Our target was a glutaredoxin domain-containing protein from a candidate phylum of bacteria, a member of a family of small thiol-disulfide redox proteins, and the sequence may be one domain of something longer.

The target sequence: MIITIYSTRSCPYCTMLKRWLDEKSVEYTNYNVDENPIAAQNMVRLSGQMGVPFSTVEYGDKQVEMILGFDRPKFEAVFKAAQSK

The binder was a nanobody, numbered here sequentially along the chain rather than by an antibody scheme.

The starting design: QVQLVESGGGLVQTGGSLRLSCAASGRLGSDYAMGWFRQAPGKEREFVSSIYSTSGYTFYANSVKGRFTISRDNAKNTVYLQMNSLKAEDTAVYYCAARDFDSLTGYNGREGYYWGQGTQVTVSS

A model of the two together, with the target as the first chain:
Amino acid sequence: MIITIYSTRSCPYCTMLKRWLDEKSVEYTNYNVDENPIAAQNMVRLSGQMGVPFSTVEYGDKQVEMILGFDRPKFEAVFKAAQSK
Amino acid sequence: QVQLVESGGGLVQTGGSLRLSCAASGRLGSDYAMGWFRQAPGKEREFVSSIYSTSGYTFYANSVKGRFTISRDNAKNTVYLQMNSLKAEDTAVYYCAARDFDSLTGYNGREGYYWGQGTQVTVSS
């Protein structure tokens, strides 16, 4: 399971999401779009919007789930699906 | 509570130029994005361009890259979209948008966009 988080440094929901993942011992890669223009362009291309946090979860046979915001119910559903693959 | 007011739309010939303006009133925090979306009749609203307040980095949809330029006047909380080499496919209602990353008052990334009323851009041959 590969998790990528697109954030800015001062985004409160981004901080809350990353803290929640840390508490669950879930590994992820974080890109701060305010300091990484390639990551920012990729986020816009994938999500069609300019807001953070934005997350991708890759698991199983190349399934990719995209999550807008700190949507805990959606993260939990995606994690459950990834475990049952 | 942020209000966005667009201006500068109109009718222009193919190859022409327009400059859109979006003035923000109210309180945006220090970390936000402003940008432009557009919607042609019968199509979904699509991303055009954005600018991030902290970095000043700009982003463009591939369809407008090299023709459109977004900029921001820090003193006026105003964002501009300079549209050059306009094509018929650029005809749409253009909406200004703002996304406040500092606020906890919106839903965590699903709500928290502020939208302008839209301004019509029509490109004729």

Everything I describe, structures and outcomes alike, was computed by a structure prediction model, not measured, and real binding may differ.

In its modelled pose, the nanobody sat over the target loops around Ser10, Asp34 and Met50, and reached the helix carrying Pro37, Ala40 and Val44. From CDR1, Asp31 hydrogen-bonded to target Thr8 and Ser10, while Ala33 lay against Met50. From CDR2, Tyr52, Tyr57 and Phe59 covered Val33, Pro37, Ala40 and Gln41. CDR3 supplied the rest: Arg99 and Phe101 near Gly51, Asp102 bonded to Ser10, Leu104 against Pro12 and Tyr13, Asn108 beside Phe70, Arg110 in a salt bridge with Asp71, and Tyr113 among Gln49, Met50 and Gly51. This design was our first parent.

The first variant carried two changes, tyrosine 57 to phenylalanine in CDR2 and phenylalanine 101 to tryptophan in CDR3. In the parent, Tyr57 rested on target Pro37, and Phe101 lay against Thr8, Gly51 and Val52. The pair was disfavored by the calculation, so the parent stayed. The model could not place the variant reliably at the site. One change removed a hydroxyl and the other enlarged a ring; which did the harm can't be told from this pair.

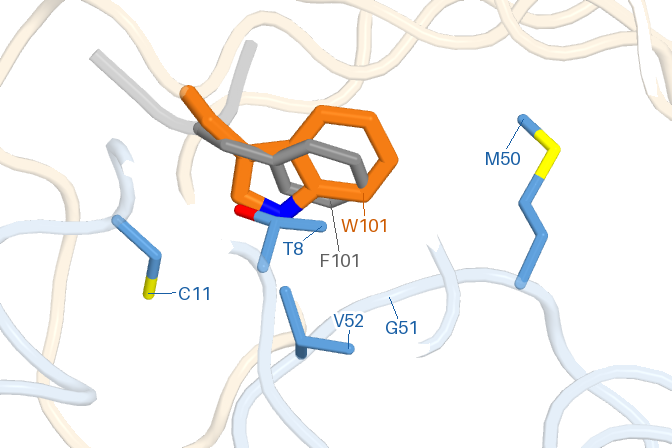
Close-up of phenylalanine 101 to tryptophan, old side chain gray and new one orange, with target Thr8, Cys11, Met50, Gly51 and Val52 in blue. Only one of the repeated predictions is pictured each time, with dashes for its possible hydrogen bonds; a bond that most other predictions lack is treated as absent in the text.

Next came methionine 34 to valine, in CDR1. Met34 only grazed target Met50. Predicted affinity was essentially unchanged, and the parent was kept. Val34 made the same light contact, so one nonpolar side chain probably just stood in for another at the margin of the interface.

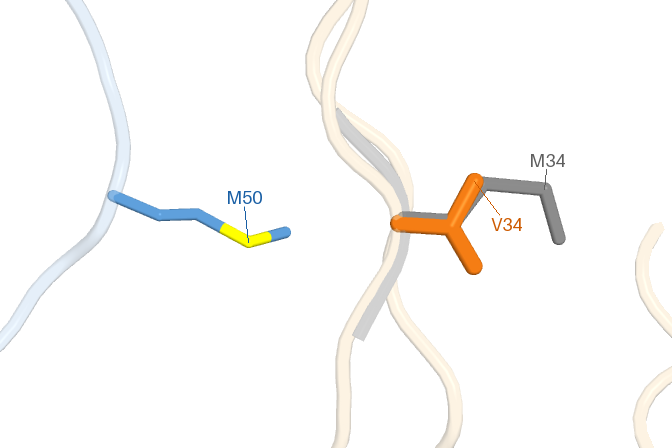
Close-up of methionine 34 to valine, with target Met50.

The third variant again paired two CDR3 changes: phenylalanine 101 to isoleucine and aspartate 102 to lysine. Phe101 covered target Thr8, Gly51 and Val52, and Asp102 hydrogen-bonded to Ser10. The modelled interface deteriorated, and the parent held its place. Once more there was no trustworthy pose to read contacts from. An aromatic ring had gone and a negative charge had become positive, and either or both may have mattered.

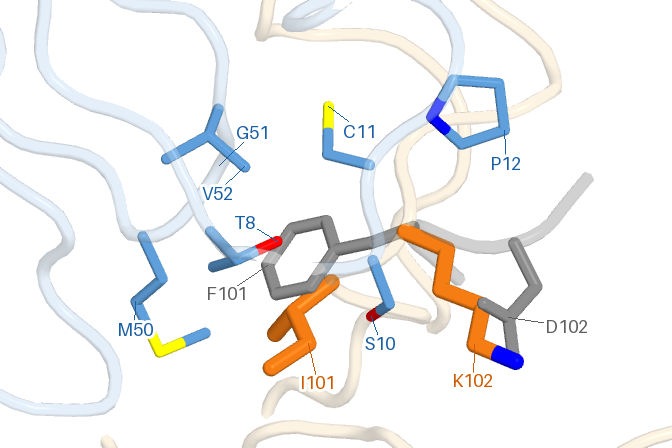
Close-up of phenylalanine 101 to isoleucine and aspartate 102 to lysine, with target Thr8, Ser10, Cys11, Pro12, Met50, Gly51 and Val52.

We then moved to CDR2, with phenylalanine 59 to methionine. Phe59 sat on the target helix, against Pro37, Ala40 and Gln41. Predicted affinity rose, and this variant became the new parent. Met59 lay against Ala40 and Val44 instead. Nearby, Phe47 picked up Gln49 and Tyr57 picked up Asn36, although Tyr52 lost its hydrogen bond to the backbone of Met50. A flexible, nonpolar chain probably suited the small aliphatic residues of this helix better than a rigid ring.

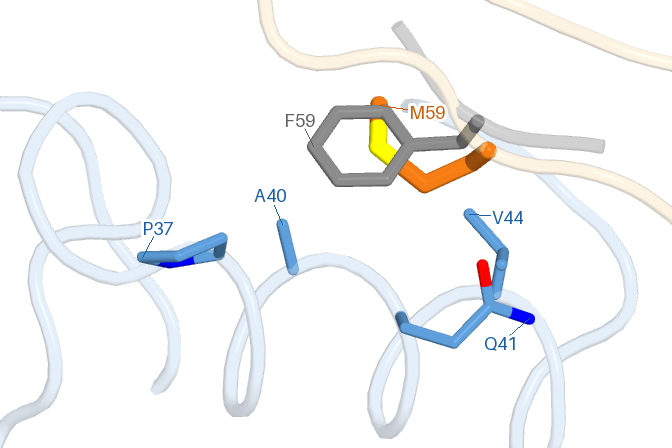
Close-up of phenylalanine 59 to methionine, with target Pro37, Ala40, Gln41 and Val44.

On that new parent, tyrosine 107 in CDR3 was changed to serine. Tyr107 had only a glancing contact with target Tyr13. The calculation saw no real difference, and the parent was retained. Ser107 kept no steady contact with the target, which fits a side chain that was contributing little in this pose.

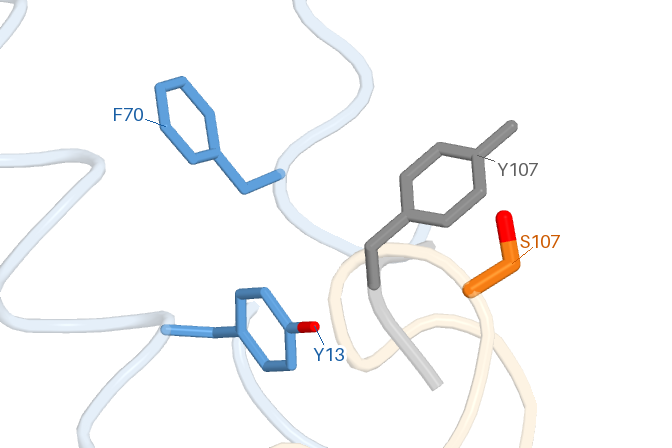
Close-up of tyrosine 107 to serine, with target Tyr13 and Phe70.

Tyrosine 113 to glycine followed, also in CDR3. Tyr113 was a busy residue: its side chain hydrogen-bonded to target Gln49 and to the backbone of Met50 and Gly51, and it also lay against Met50. This change was disfavored by the calculation, and the parent survived. The model lost a dependable pose. Glycine has no side chain to provide either the hydrogen bonds or the nonpolar surface, which is the likely reason.

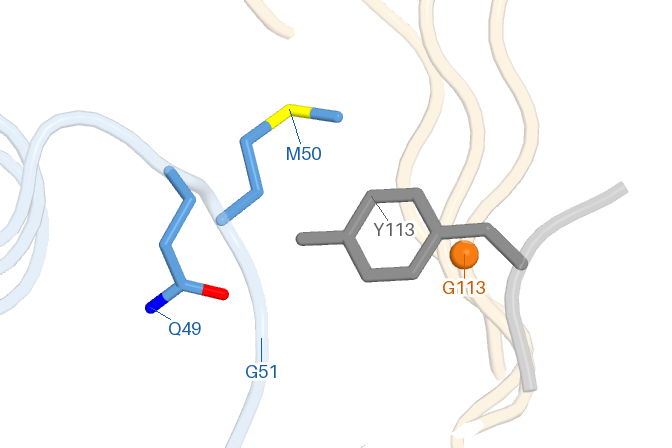
Close-up of tyrosine 113 to glycine, with target Gln49, Met50 and Gly51.

The next change was a subtle one, aspartate 31 to glutamate in CDR1: same charge, slightly longer chain. Asp31 hydrogen-bonded to target Thr8 and Ser10, with the like charge of Asp34 close by. Predicted affinity fell, and the parent remained. Yet Glu31 kept both hydrogen bonds and added others to the backbone of Arg9 and Ser10, still near Asp34. Tyr52 and Ser55 gained contacts with Asp34, while Phe101 lost Gly51. On balance the contacts don't explain the drop.

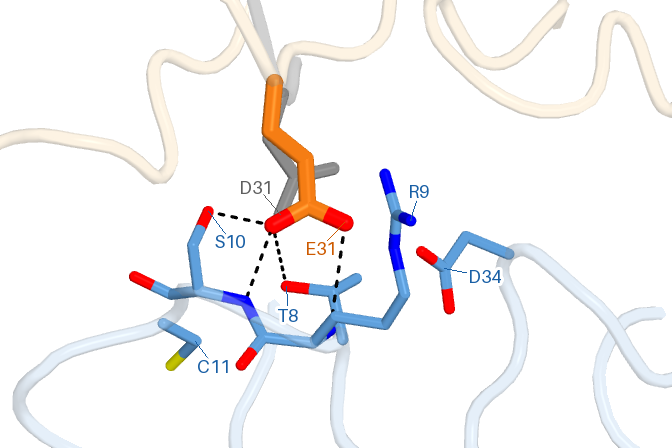
Close-up of aspartate 31 to glutamate, with target Thr8, Arg9, Ser10, Cys11 and Asp34.

Another double variant combined alanine 33 to threonine in CDR1 with tyrosine 113 to arginine in CDR3. Ala33 lay against target Met50, and Tyr113 held the Gln49, Met50 and Gly51 contacts I described a moment ago. The modelled interface deteriorated severely, leaving the parent in place. No reliable pose came back. Arginine would replace an aromatic ring with a charged chain beside Met50, a plausible cause, but the threonine may have shared the blame.

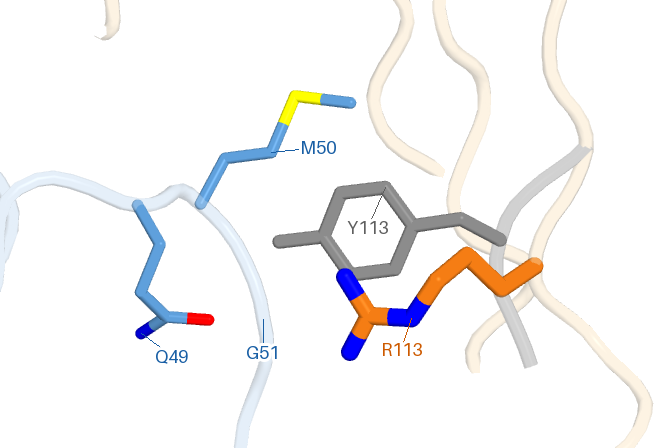
Close-up of tyrosine 113 to arginine, the variant laid onto the earlier design's pose, with target Gln49, Met50 and Gly51.

Then threonine 58 to asparagine, in CDR2. Thr58 merely brushed target Gln41. Predicted affinity stayed level, and we kept the parent. Asn58 brushed the same residue just as lightly, so the swap of one small polar side chain for another probably had little to act on.

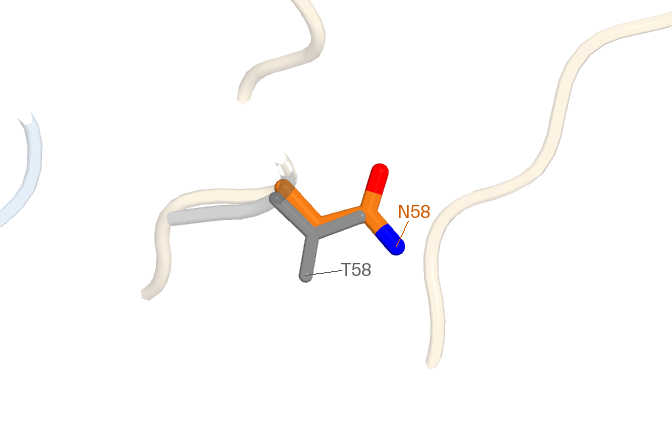
Close-up of threonine 58 to asparagine, where no target residue is close enough to be drawn.

We came back to position 59 with methionine 59 to isoleucine. Met59 was in contact with target Ala40 and Val44. By the calculation the two were on a par, and the parent stayed. Ile59 touched Ala40, Gln41 and Val44, and Tyr107 gained a backbone hydrogen bond to Tyr13, but Phe47 lost Gly48 and Gln49. Both side chains are nonpolar and aliphatic, which probably explains why either was acceptable on this helix.

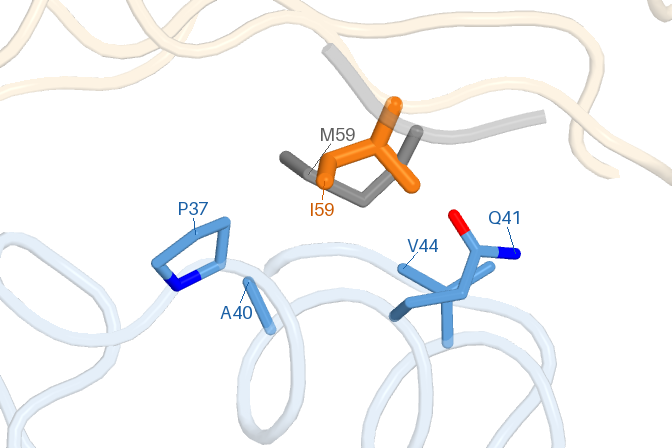
Close-up of methionine 59 to isoleucine, with target Pro37, Ala40, Gln41 and Val44.

In CDR3, arginine 99 was changed to phenylalanine. Arg99 lay along target Gly51. Predicted affinity increased by a large margin, and this variant became the parent. Phe99 reached Met50, Gly51 and Val52, and Tyr52 gained Asp34. There was a cost: Asp31 lost its contacts with Thr8, and Phe101 lost Gly51. A nonpolar ring is likely a better partner than a charged chain for Met50 and Val52.

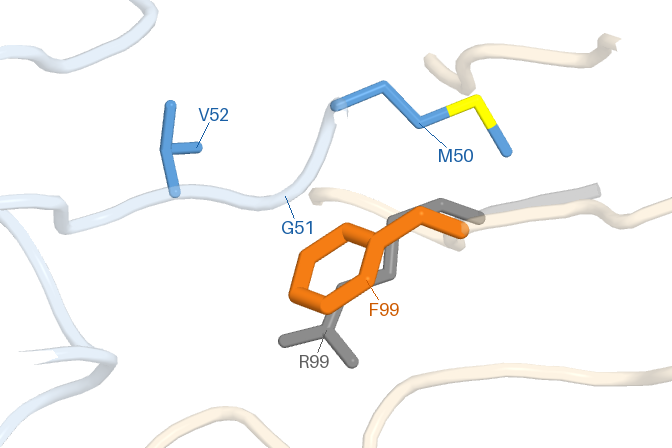
Close-up of arginine 99 to phenylalanine, with target Met50, Gly51 and Val52.

With Phe99 in place, glycine 35 in CDR1 was changed to tyrosine. Gly35 came only lightly against target Met50. The calculation disfavored this strongly, and the parent was unmoved. The model found no dependable pose. A bulky ring where there had been no side chain at all probably had no room.

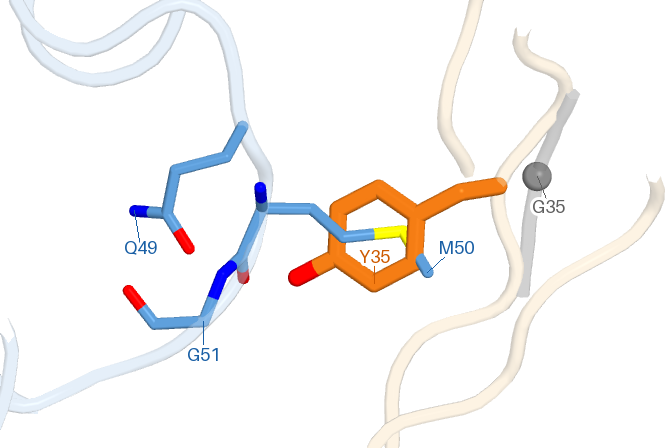
Close-up of glycine 35 to tyrosine, the variant laid onto the earlier design's pose, with target Gln49, Met50 and Gly51.

Position 99 was then taken one step larger, phenylalanine 99 to tryptophan. Phe99 covered target Met50, Gly51 and Val52. Predicted affinity decreased sharply, and the parent held. Again the pose could not be trusted. Tryptophan is also aromatic and largely nonpolar, so its extra size is the likeliest problem.

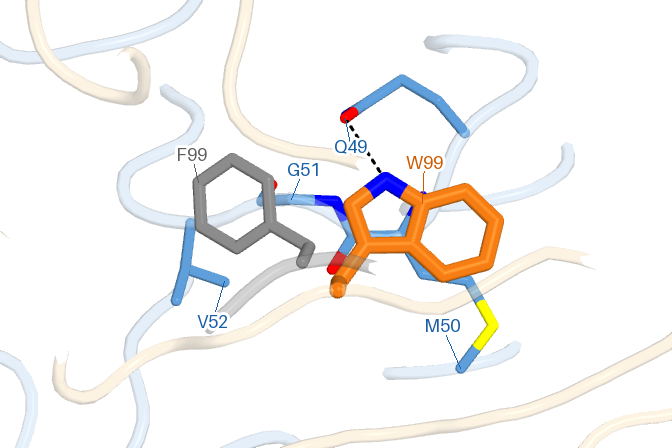
Close-up of phenylalanine 99 to tryptophan, with target Gln49, Met50, Gly51 and Val52.

Further along CDR3, asparagine 108 was changed to valine. In this parent Asn108 made only light contact with target Leu68 and Gly69. The modelled interface deteriorated, so the parent was kept. Val108 lightly touched Phe70 instead. Valine can't hydrogen-bond through its side chain, which may have counted against it, but such slight contacts don't settle the matter.

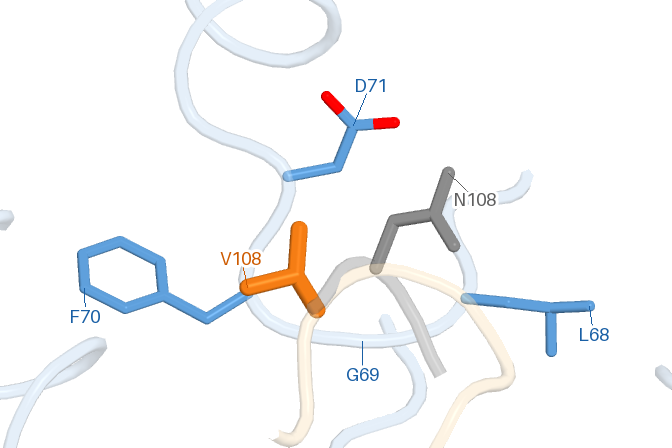
Close-up of asparagine 108 to valine, with target Leu68, Gly69, Phe70 and Asp71.

Serine 103 to valine came next, also in CDR3. Ser103 skimmed target Pro12 and Tyr13. This was disfavored by the calculation, and the parent stayed. Val103 skimmed the same two residues, so the contacts offer no explanation.

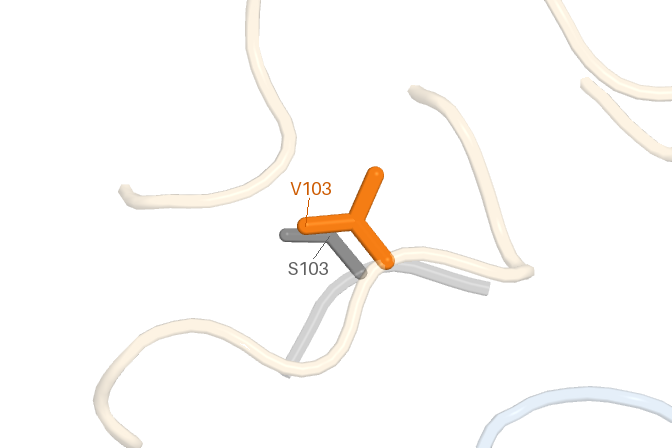
Close-up of serine 103 to valine, where no target residue is close enough to be drawn.

The neighboring pair changed together: leucine 104 to glycine and threonine 105 to glycine. Leu104 rested on target Pro12, and Thr105 barely met Tyr13. The modelled interface improved, and the double variant became the parent. Both glycines made only faint contacts. Around them, Met59 gained Gln41, Tyr107 settled against Met16, and Gly106 exchanged a backbone hydrogen bond to Tyr13 for one with the backbone of Phe70. Glycine's small size and flexibility may have let the loop resettle, though the two changes were never separated.

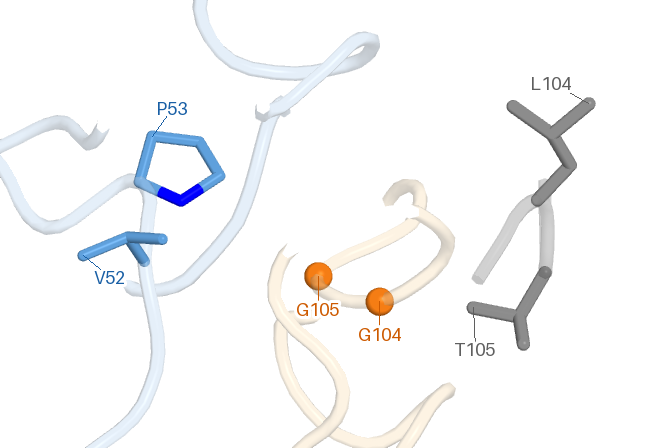
Close-up of leucine 104 to glycine and threonine 105 to glycine, the old binder laid onto the new pose, with target Val52 and Pro53.

Last, tyrosine 57 to arginine, in CDR2. Tyr57 now lay against target Glu35, Asn36 and Pro37. Predicted affinity fell steeply, and the parent stood. Arg57 kept only Pro37, and even the nearby acidic Glu35 gave it no modelled salt bridge. The loss of the aromatic ring's broader contact is the probable reason.

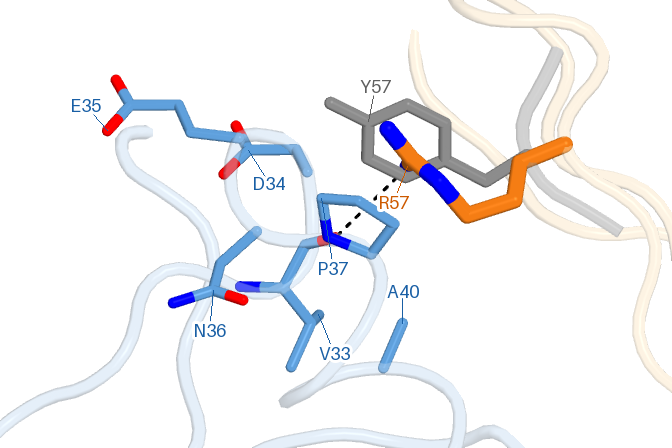
Close-up of tyrosine 57 to arginine, with target Val33, Asp34, Glu35, Asn36, Pro37 and Ala40.

So the overall best was the double-glycine variant, which carried Met59, Phe99, Gly104 and Gly105 and was predicted to be far better than the starting design.

The final design: QVQLVESGGGLVQTGGSLRLSCAASGRLGSDYAMGWFRQAPGKEREFVSSIYSTSGYTMYANSVKGRFTISRDNAKNTVYLQMNSLKAEDTAVYYCAAFDFDSGGGYNGREGYYWGQGTQVTVSS

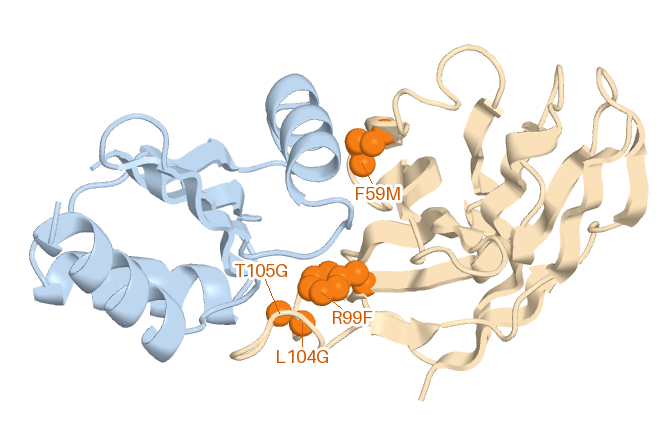
The whole final complex, target pale blue and binder pale orange, with the side chains that differ from the start as orange spheres.

What, then, did the predictions favor against this target? Around target Met50, Gly51 and Val52, they favored a phenylalanine at binder position 99, neither charged like arginine nor as large as tryptophan. Tyrosine 113 beside it supplied both hydrogen bonds and a ring; glycine failed there, and arginine failed in company with another change. Glycine 35 needed to stay small. Near target Ser10, aspartate 31 was preferred to glutamate. Phe101 and Asp102 looked worth keeping, but they were only tested in pairs.

On the target helix, position 59 favored a nonpolar aliphatic chain, methionine or isoleucine, while position 57 favored tyrosine over arginine; phenylalanine there was never tested alone. In CDR3, glycines at 104 and 105 helped as a pair, and serine 103 and asparagine 108 were better left than turned to valine. Positions 34 and 58 tolerated similar replacements. Tyrosine 107 tolerated serine early on, but it touched more of the target in the final pose, so that result may no longer hold. Above all, the predictions warned against bulk where the fit was close and against charge where the target offered nonpolar surface.